Substitutions in a minibinder against a YdhG-like protein

The surface that the binder covered on its target, a YdhG-like domain-containing protein from Terriglobia, was a stretch of beta strands bordered by loops and a short helix. It offered aromatic rings, small polar side chains, exposed backbone and several arginines. The binder, a 67-residue miniprotein, laid its second helix across the strands, with its first and third helices at the margins.

Target sequence: MAAPVPPPNPEHLKFLAVYGPEITDLALAVRRLVMEEARGAVELIYDAYSAVASGYSFTGRPSDACIHIAVYAKWVNLGFTHGADLPDPQGILQGTGRQVRHIRIASVDDLKRPFVRKFVKAAVARAIRSDKPAAPASVVRAIYARRRRPL

Starting binder sequence: DEEKKLERILKESEKEVRRIEKNGKYNKDDIGTMLAFLSIAFGGNVKNKEIRKRLEKLVEKFIEFLE

Co-folded model of the target and the binder:
């Protein structure tokens, strides 16, 4: 049996509390799925302008994050930094930028769709690695002064 | 090396802003995704002043598009 996913950083939970229990639980479920697949990644946590967000980086550098989670009032976006490179023959991934793509997760049912874990696995398989892997950690990286939320 | 990666991210994002400004077609959900990505990639701890100024301008543009 694989080791359990690390518990959320307490500050992460504090940031998420503003979304209420339903969206917080959804965000944590998305987090669990991502961390189950991204064993060994550093979790970088942000209280950012448009969302409470987290990034998953095997090098510990924020710019190397392969996956991000962004929490909004009514849904969670599961983002892929190099989403345009992921196999997507059915055109499920959303986004018009050069590389970044996402999936909107509005409920546990959305999260249970098999393609969600498939995209996460593909992103992890392509993730940037270094000769000296970062120690796994869950850390608050930034708290932005300007934020737009129900606070 | 890190600065080279951040520079490429800025260049690509600035190109996207110019595209949106020119043709006016965008999806707010996509803008939100791009803004979250920038927030994560730069980590709120940008020491290089030129990079920070470009990032700040870019963030303001994406916020404007979200309105």
């Amino acid at each position: 049996m694989a080791a359990p996913v690390p518990p959320p950083n307490p500050e992460h939970l504090k940031f998420l509390a503003v979304y209420g229990p339903e969206i917080t639980d959804l965000a944590l479920a998305v987090r669990r799925l991502v961390m189950e697949e991204a064993r060994g990644a550093v979790e970088l946590i942000y209280d950012a302008y448009s969302a409470v967000a987290s990034g998953y980086s095997f090098t510990g550098r924020p710019s190397d994050a392969c996956i991000h989670i962004a929490v909004y009032a009514k849904w969670v976006n599961l983002g892929f930094t190099h989403g345009a490179d992921l196999p997507d023959p059915q055109g499920i991934l959303q986004g018009t930028g050069r590389q970044v793509r996402h999936i909107r997760i509005a409920s546990v049912d959305d999260l249970k769709r098999p393609f969600v874990r498939k995209f996460v696995k593909a992103a992890v398989a392509r993730a940037i690695r270094s000769d000296k892997p970062a120690a796994p950690a869950s850390v608050v990286r930034a708290i932005y002064a300007r934020r737009r939320r129900p606070l | 090396d890190e600065e080279k990666k951040l520079e490429r991210i800025l260049k690509e994002s600035e190109k996207e802003v110019r595209r949106i400004e020119k043709n006016g077609k965008y999806n707010k959900d996509d803008i939100g995704t791009m803004l979250a990505f920038l927030s994560i990639a730069f980590g709120g701890n940008v020491k290089n002043k030129e990079i920070r100024k470009r990032l700040e301008k870019l963030v303001e543009k994406f916020i404007e598009f979200l309105e």

All structures and binding outcomes described here were predicted by a model, not measured. Each mutant was made from the working design, the best so far, and compared with it.

Asp30Tyr left the modelled interaction about as strong as before. In the binder's second helix, the aspartate had hydrogen bonded to the target's loop at Gly95 and Thr96. Tyrosine instead bonded to the Gly97 backbone and lay against Gly95 and His102. One set of contacts seemingly replaced another of similar value, and Asp30 was kept.

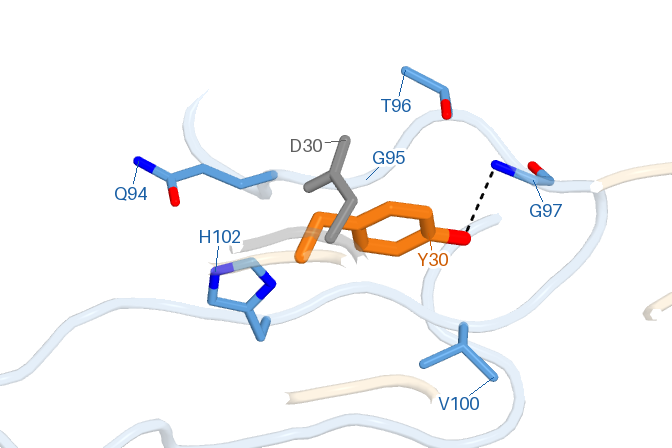
Asp30Tyr is shown near the target's Gly95, Thr96, Gly97 and His102, with the old side chain gray, the new one orange and target residues blue. Throughout, dashed lines are the polar contacts of just the one model drawn; a bond that most other predictions lack is treated as absent in the text.

Glu2Asp made no appreciable difference to the modelled interaction. Near the start of the first helix, the shorter acid kept a hydrogen bond to the target's Ser63 but lost the salt bridge to Arg61. Exposed salt bridges compete with water, which may explain why this one counted for little. Glu2 stayed.

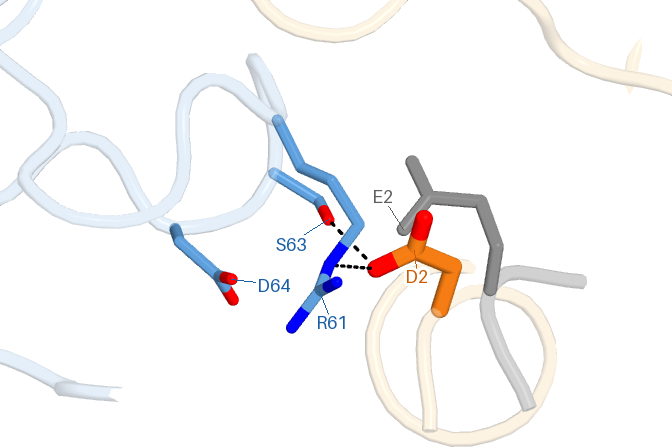
Glu2Asp is shown beside the target's Arg61, Ser63 and Asp64.

With Gly43Tyr, the modelled interaction got weaker. The glycine, in the loop after the binder's second helix, had only brushed the target's Tyr46, Pro62, Arg141, Ala142 and Tyr144. The mutant could not be placed reliably, so its contacts were unknown. The loop may have needed glycine's small size or backbone freedom, and the substitution was dropped.

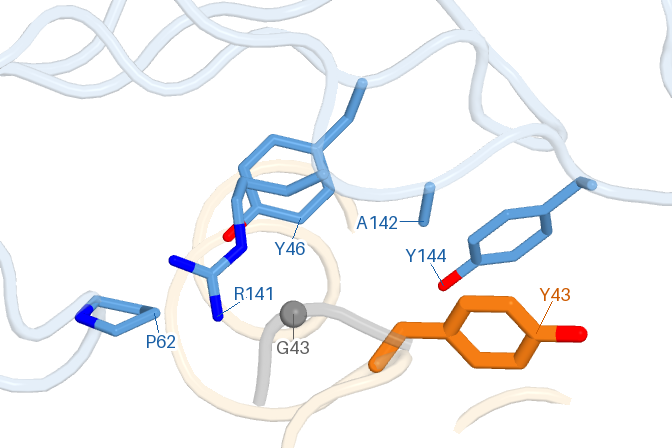
Gly43Tyr is shown near the target's Tyr46, Pro62, Arg141 and Tyr144.

The modelled interaction was essentially unchanged by Met34His. This second-helix methionine had just grazed the target's Gly97, and histidine found no consistent partner. With apparently little to gain or lose there, Met34 remained.

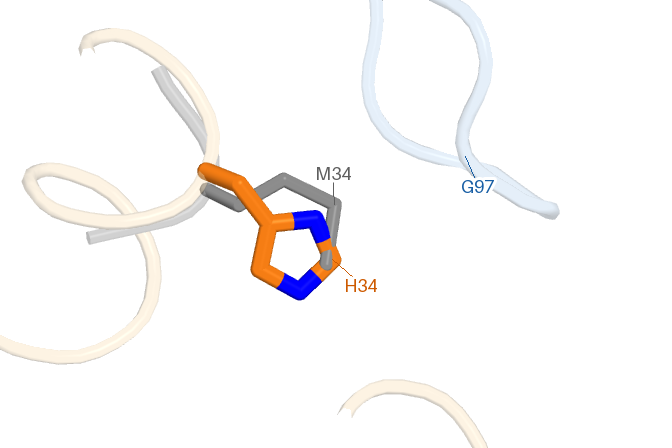
Met34His is shown with the target's Gly97.

Gly32Ser+Gly43Trp weakened the modelled interaction. The backbone of Gly32, in the second helix, had hydrogen bonded to the target's Tyr72, but the mutant had no dependable binding position. Another large ring at position 43 was a plausible cause, although the serine's effect could not be separated. Neither was kept.

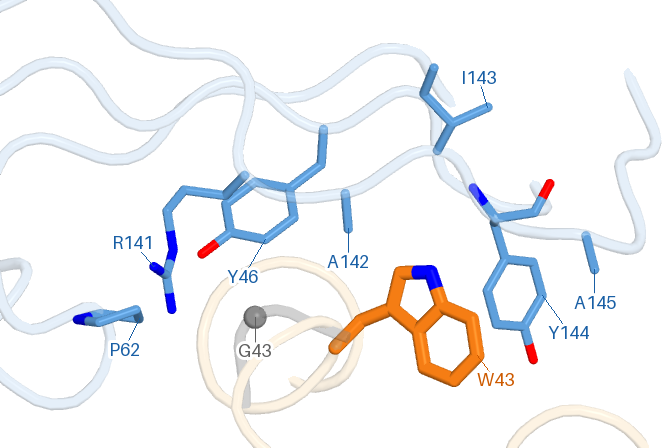
Gly43Trp is shown among the target's Tyr46, Pro62, Arg141 and Tyr144.

Glu16Asp+Gly43Ala also gave a weaker modelled interaction. Glu16, in the first helix, had been in faint contact with the target's Thr96 and Gly97, and the mutant's placement was again uncertain. Perhaps even a methyl group disturbed the loop at position 43, but the shortened acid could also have been responsible. Both were discarded.

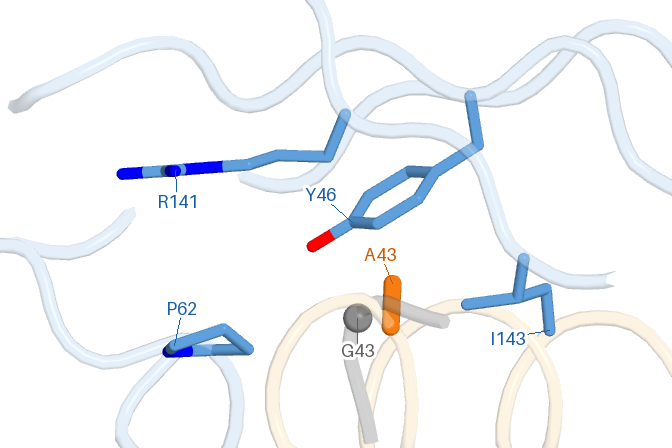
Gly43Ala is shown near the target's Tyr46, Pro62 and Arg141.

After Ile40Val+Ala41Ser, the modelled interaction held roughly level. Ile40, late in the second helix, had rested on the target's Tyr46, Ala53, Gly55 and His68. The smaller valine kept the backbone hydrogen bond to Tyr46 but no longer packed against Ala53 or His68. Ser41 formed a backbone-to-backbone bond with the target's Ser63, which alanine had barely reached. Loss and gain may have cancelled, and the working design stood.

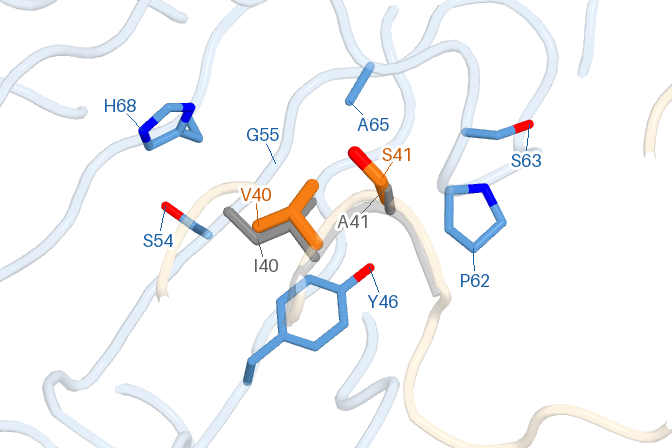
Ile40Val+Ala41Ser is shown against the target's Tyr46, Gly55, Ser63 and His68.

The modelled interaction became weaker with Lys5Arg+Asp30Pro. Lys5, in the first helix, had formed a salt bridge with the target's Asp64 while sitting near the like charge of Arg61. No trustworthy arrangement emerged for the mutant. Arginine preserves the charge, whereas proline removes the hydrogen-bonding side chain at position 30 and can distort a helix. Proline was thus the likelier cause, though untested alone, and the pair was dropped.

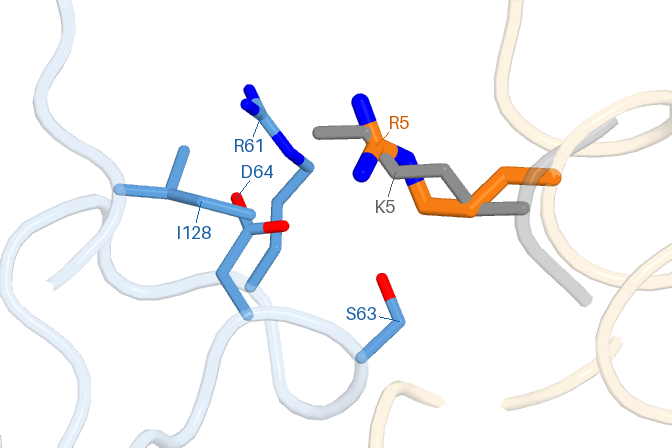
Lys5Arg is shown near the target's Arg61, Ser63 and Asp64, with the mutant laid onto the earlier design's pose.

Ala36Lys made the modelled interaction much weaker. The alanine sat midway along the second helix, lightly touching the target's Ala70 and Tyr72, and the lysine mutant could not be positioned with confidence. A long, charged side chain probably had neither room nor enough water in the middle of the interface. Ala36 was retained.

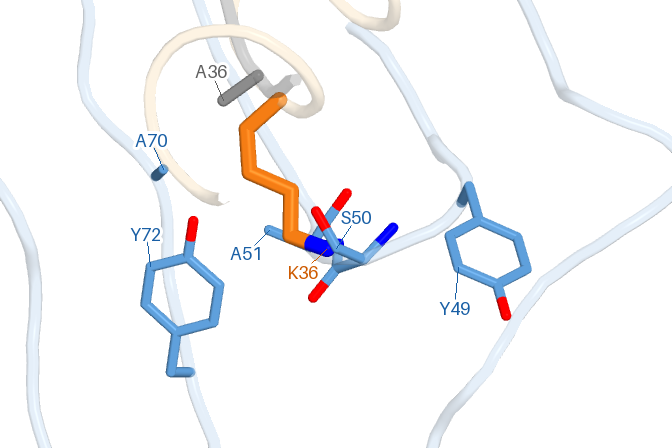
Ala36Lys is shown near the target's Tyr49, Ala70 and Tyr72, with the mutant laid onto the earlier design's pose.

With Gly32Leu, the modelled interaction became much stronger. Leucine preserved the backbone hydrogen bond to the target's Tyr72 and added packing against Tyr72 and Trp75. Elsewhere, the binder's Arg19 bonded to the target's Thr96, and its Met34 settled on Val100. Leucine likely covered aromatic surface that glycine had left bare, and it also favors a helix more than glycine does. This mutant became the working design.

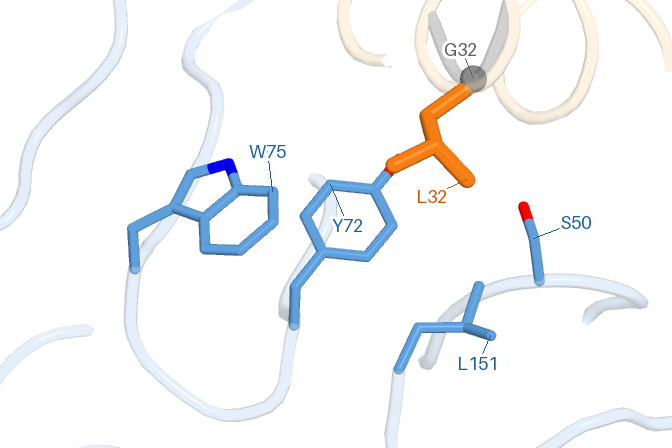
Gly32Leu is shown beside the target's Tyr72 and Trp75.

Phe37Val led to a weaker modelled interaction. From the second helix, the phenylalanine ring had spanned the target's Thr81 and Val100, while valine packed only on Val100. Nearby contacts shifted too: the binder's Thr33 moved its packing from His102 to Val100, and Met34 lost its hold on Val100. Valine seemed too short to fill the site, so Phe37 stayed.

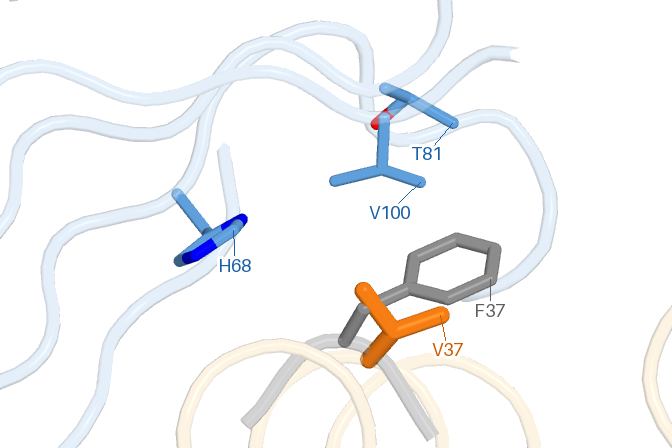
Phe37Val is shown with the target's His68, Thr81 and Val100.

Ile63Gln strengthened the modelled interaction. In the working design, this third-helix isoleucine had only skimmed the target's Arg146, and glutamine made similarly faint contact with Tyr49, Arg146 and Arg148. New packing appeared elsewhere, between the binder's Ala36 and the target's His68, and between Ser39 and the target's Tyr49. A polar group may have suited the arginine-rich edge, but its own contacts did not explain the gain. Gln63 was carried forward.

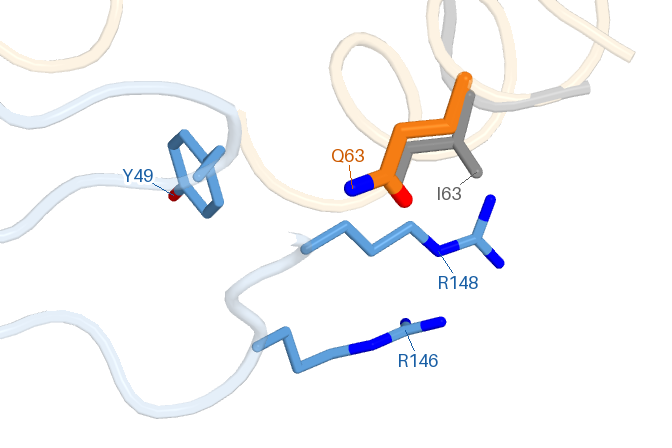
Ile63Gln is shown near the target's Tyr49, Arg146 and Arg148.

The modelled interaction grew stronger with Glu12Asp+Glu16Tyr. Both positions lay on the first helix, facing a target loop. Glu12 had leaned on the target's Arg98, whereas Asp12 formed a salt bridge with it. Tyr16 hydrogen bonded to Thr96, as the glutamate had in the working design, and also lay against Thr96 and Gly97. The binder's Asp30 gained a bond to Thr96. Either charge pairing or the ring's cover of the loop could have helped, and both substitutions entered the working design.

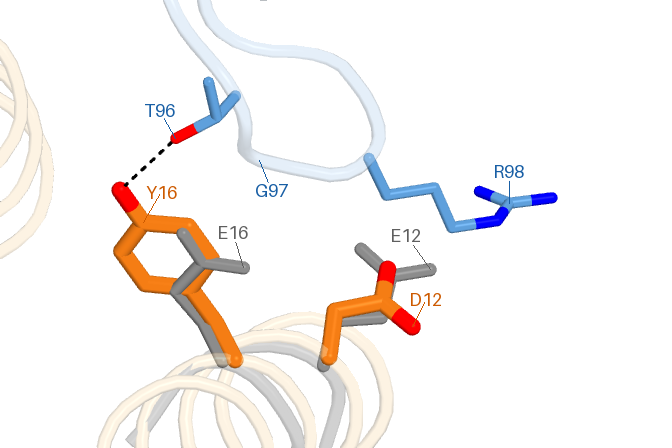
Glu12Asp+Glu16Tyr is shown along the target's Thr96, Gly97 and Arg98.

Val59Trp+Gln63His left the modelled interaction far weaker. In the third helix, Val59 had packed against the target's Tyr49. Tryptophan reached both Tyr49 and Tyr144, and His63 pressed on Tyr49, which glutamine had only brushed. The binder's Lys5 lost its bond to the backbone of the target's Ser63. The added rings may have unsettled the fit, but the contacts did not account for so large a decline or single out either substitution. Both were dropped.

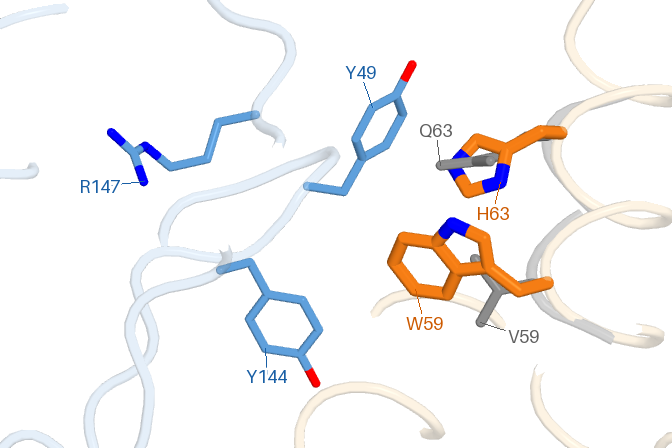
Val59Trp+Gln63His is shown near the target's Tyr49, Tyr144 and Arg147.

Ser13Leu neither strengthened nor weakened the modelled interaction noticeably. Neither side chain at this first-helix position made lasting contact with the target. Hydrogen bonds to the target's Thr96 were reshuffled, with gains by the binder's Arg19 and Asp30 and a loss by Tyr16. Ser13 remained.

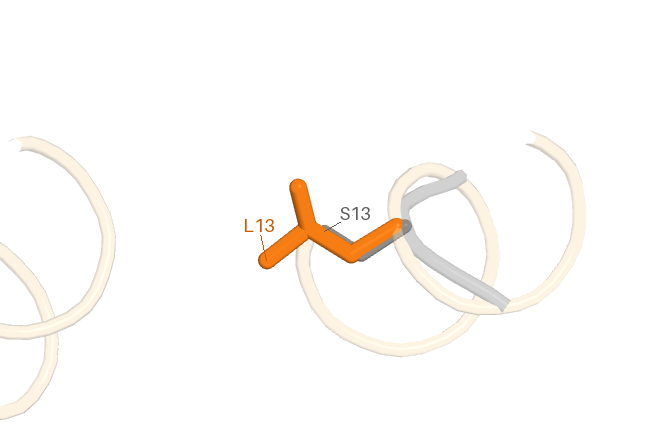
Ser13Leu is shown with no target residue close enough to be drawn.

With Asp29Asn, the modelled interaction stayed much the same. Early in the second helix, the aspartate had packed on the target's His102 and formed a salt bridge with Arg104. Neutral asparagine gave up the bridge, but hydrogen bonded to Trp75, Asn77 and His102 and packed on Trp75 and His102. These contacts apparently made up for the lost charge, and Asp29 was kept.

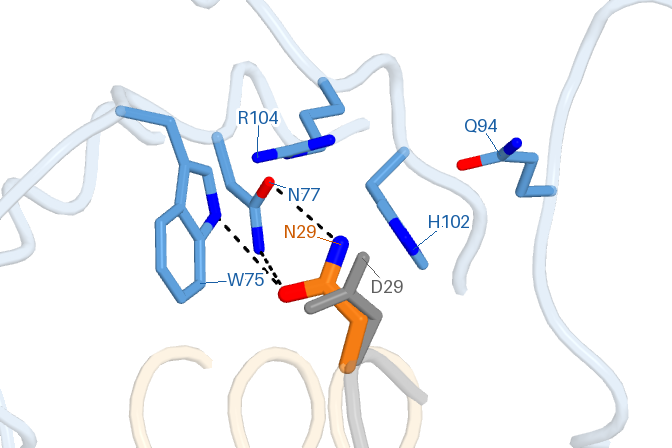
Asp29Asn is shown among the target's Trp75, Asn77, His102 and Arg104.

Leu32Ile sharply weakened the modelled interaction. Isoleucine kept the backbone bond to the target's Tyr72, still packed on Tyr72 and Trp75, and even reached Leu151, so the contacts offered no clear explanation. Isoleucine branches closer to the backbone than leucine does, which may have strained the helix or its fit against the rings. Leu32 stayed.

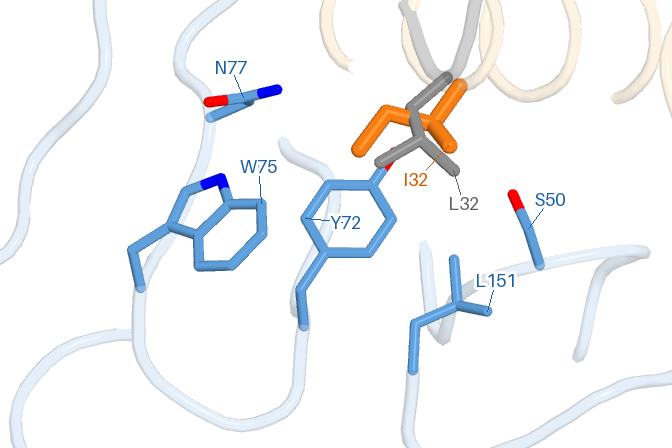
Leu32Ile is shown beside the target's Tyr72, Trp75 and Leu151.

The best design overall carried Glu12Asp+Glu16Tyr+Gly32Leu+Ile63Gln. Its modelled interaction was much stronger than that of the starting binder, and its interface was predicted with confidence.

Final binder sequence: DEEKKLERILKDSEKYVRRIEKNGKYNKDDILTMLAFLSIAFGGNVKNKEIRKRLEKLVEKFQEFLE

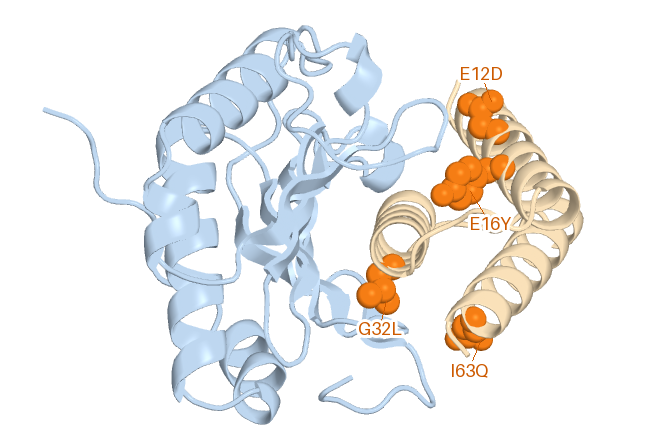
The whole final complex is shown with the target pale blue, the binder pale orange and the side chains that differ from the start as orange spheres.

The predictions favored a binder anchored by a closely fitted second helix. They preferred leucine at position 32 against the target's Tyr72 and Trp75, a small residue at 36 by His68, and a large aromatic at 37 over Thr81 and Val100. Ile40 covered Tyr46 and its neighbors, although valine was tolerated alongside Ser41. Thr33, never varied, hydrogen bonded to the target's Asn77 and His102, and position 29 accepted either an acid or an amide. At the margins, the predictions favored Asp12 and Tyr16 together against the target's loop from Thr96 to Arg98, and glutamine at 63 near its arginine-rich edge. Binder positions 2, 13, 30 and 34 each tolerated a substitution without benefit.

The predictions argued against lysine at 36, isoleucine at 32, valine at 37, and tryptophan at 59 paired with histidine at 63. Every mutant that replaced Gly43 also fared worse, as did the one with proline at 30, though of these only Gly43Tyr was tested alone. Overall, the modelled target favored side chains of the right shape, and extra contacts alone did not ensure a stronger predicted interaction.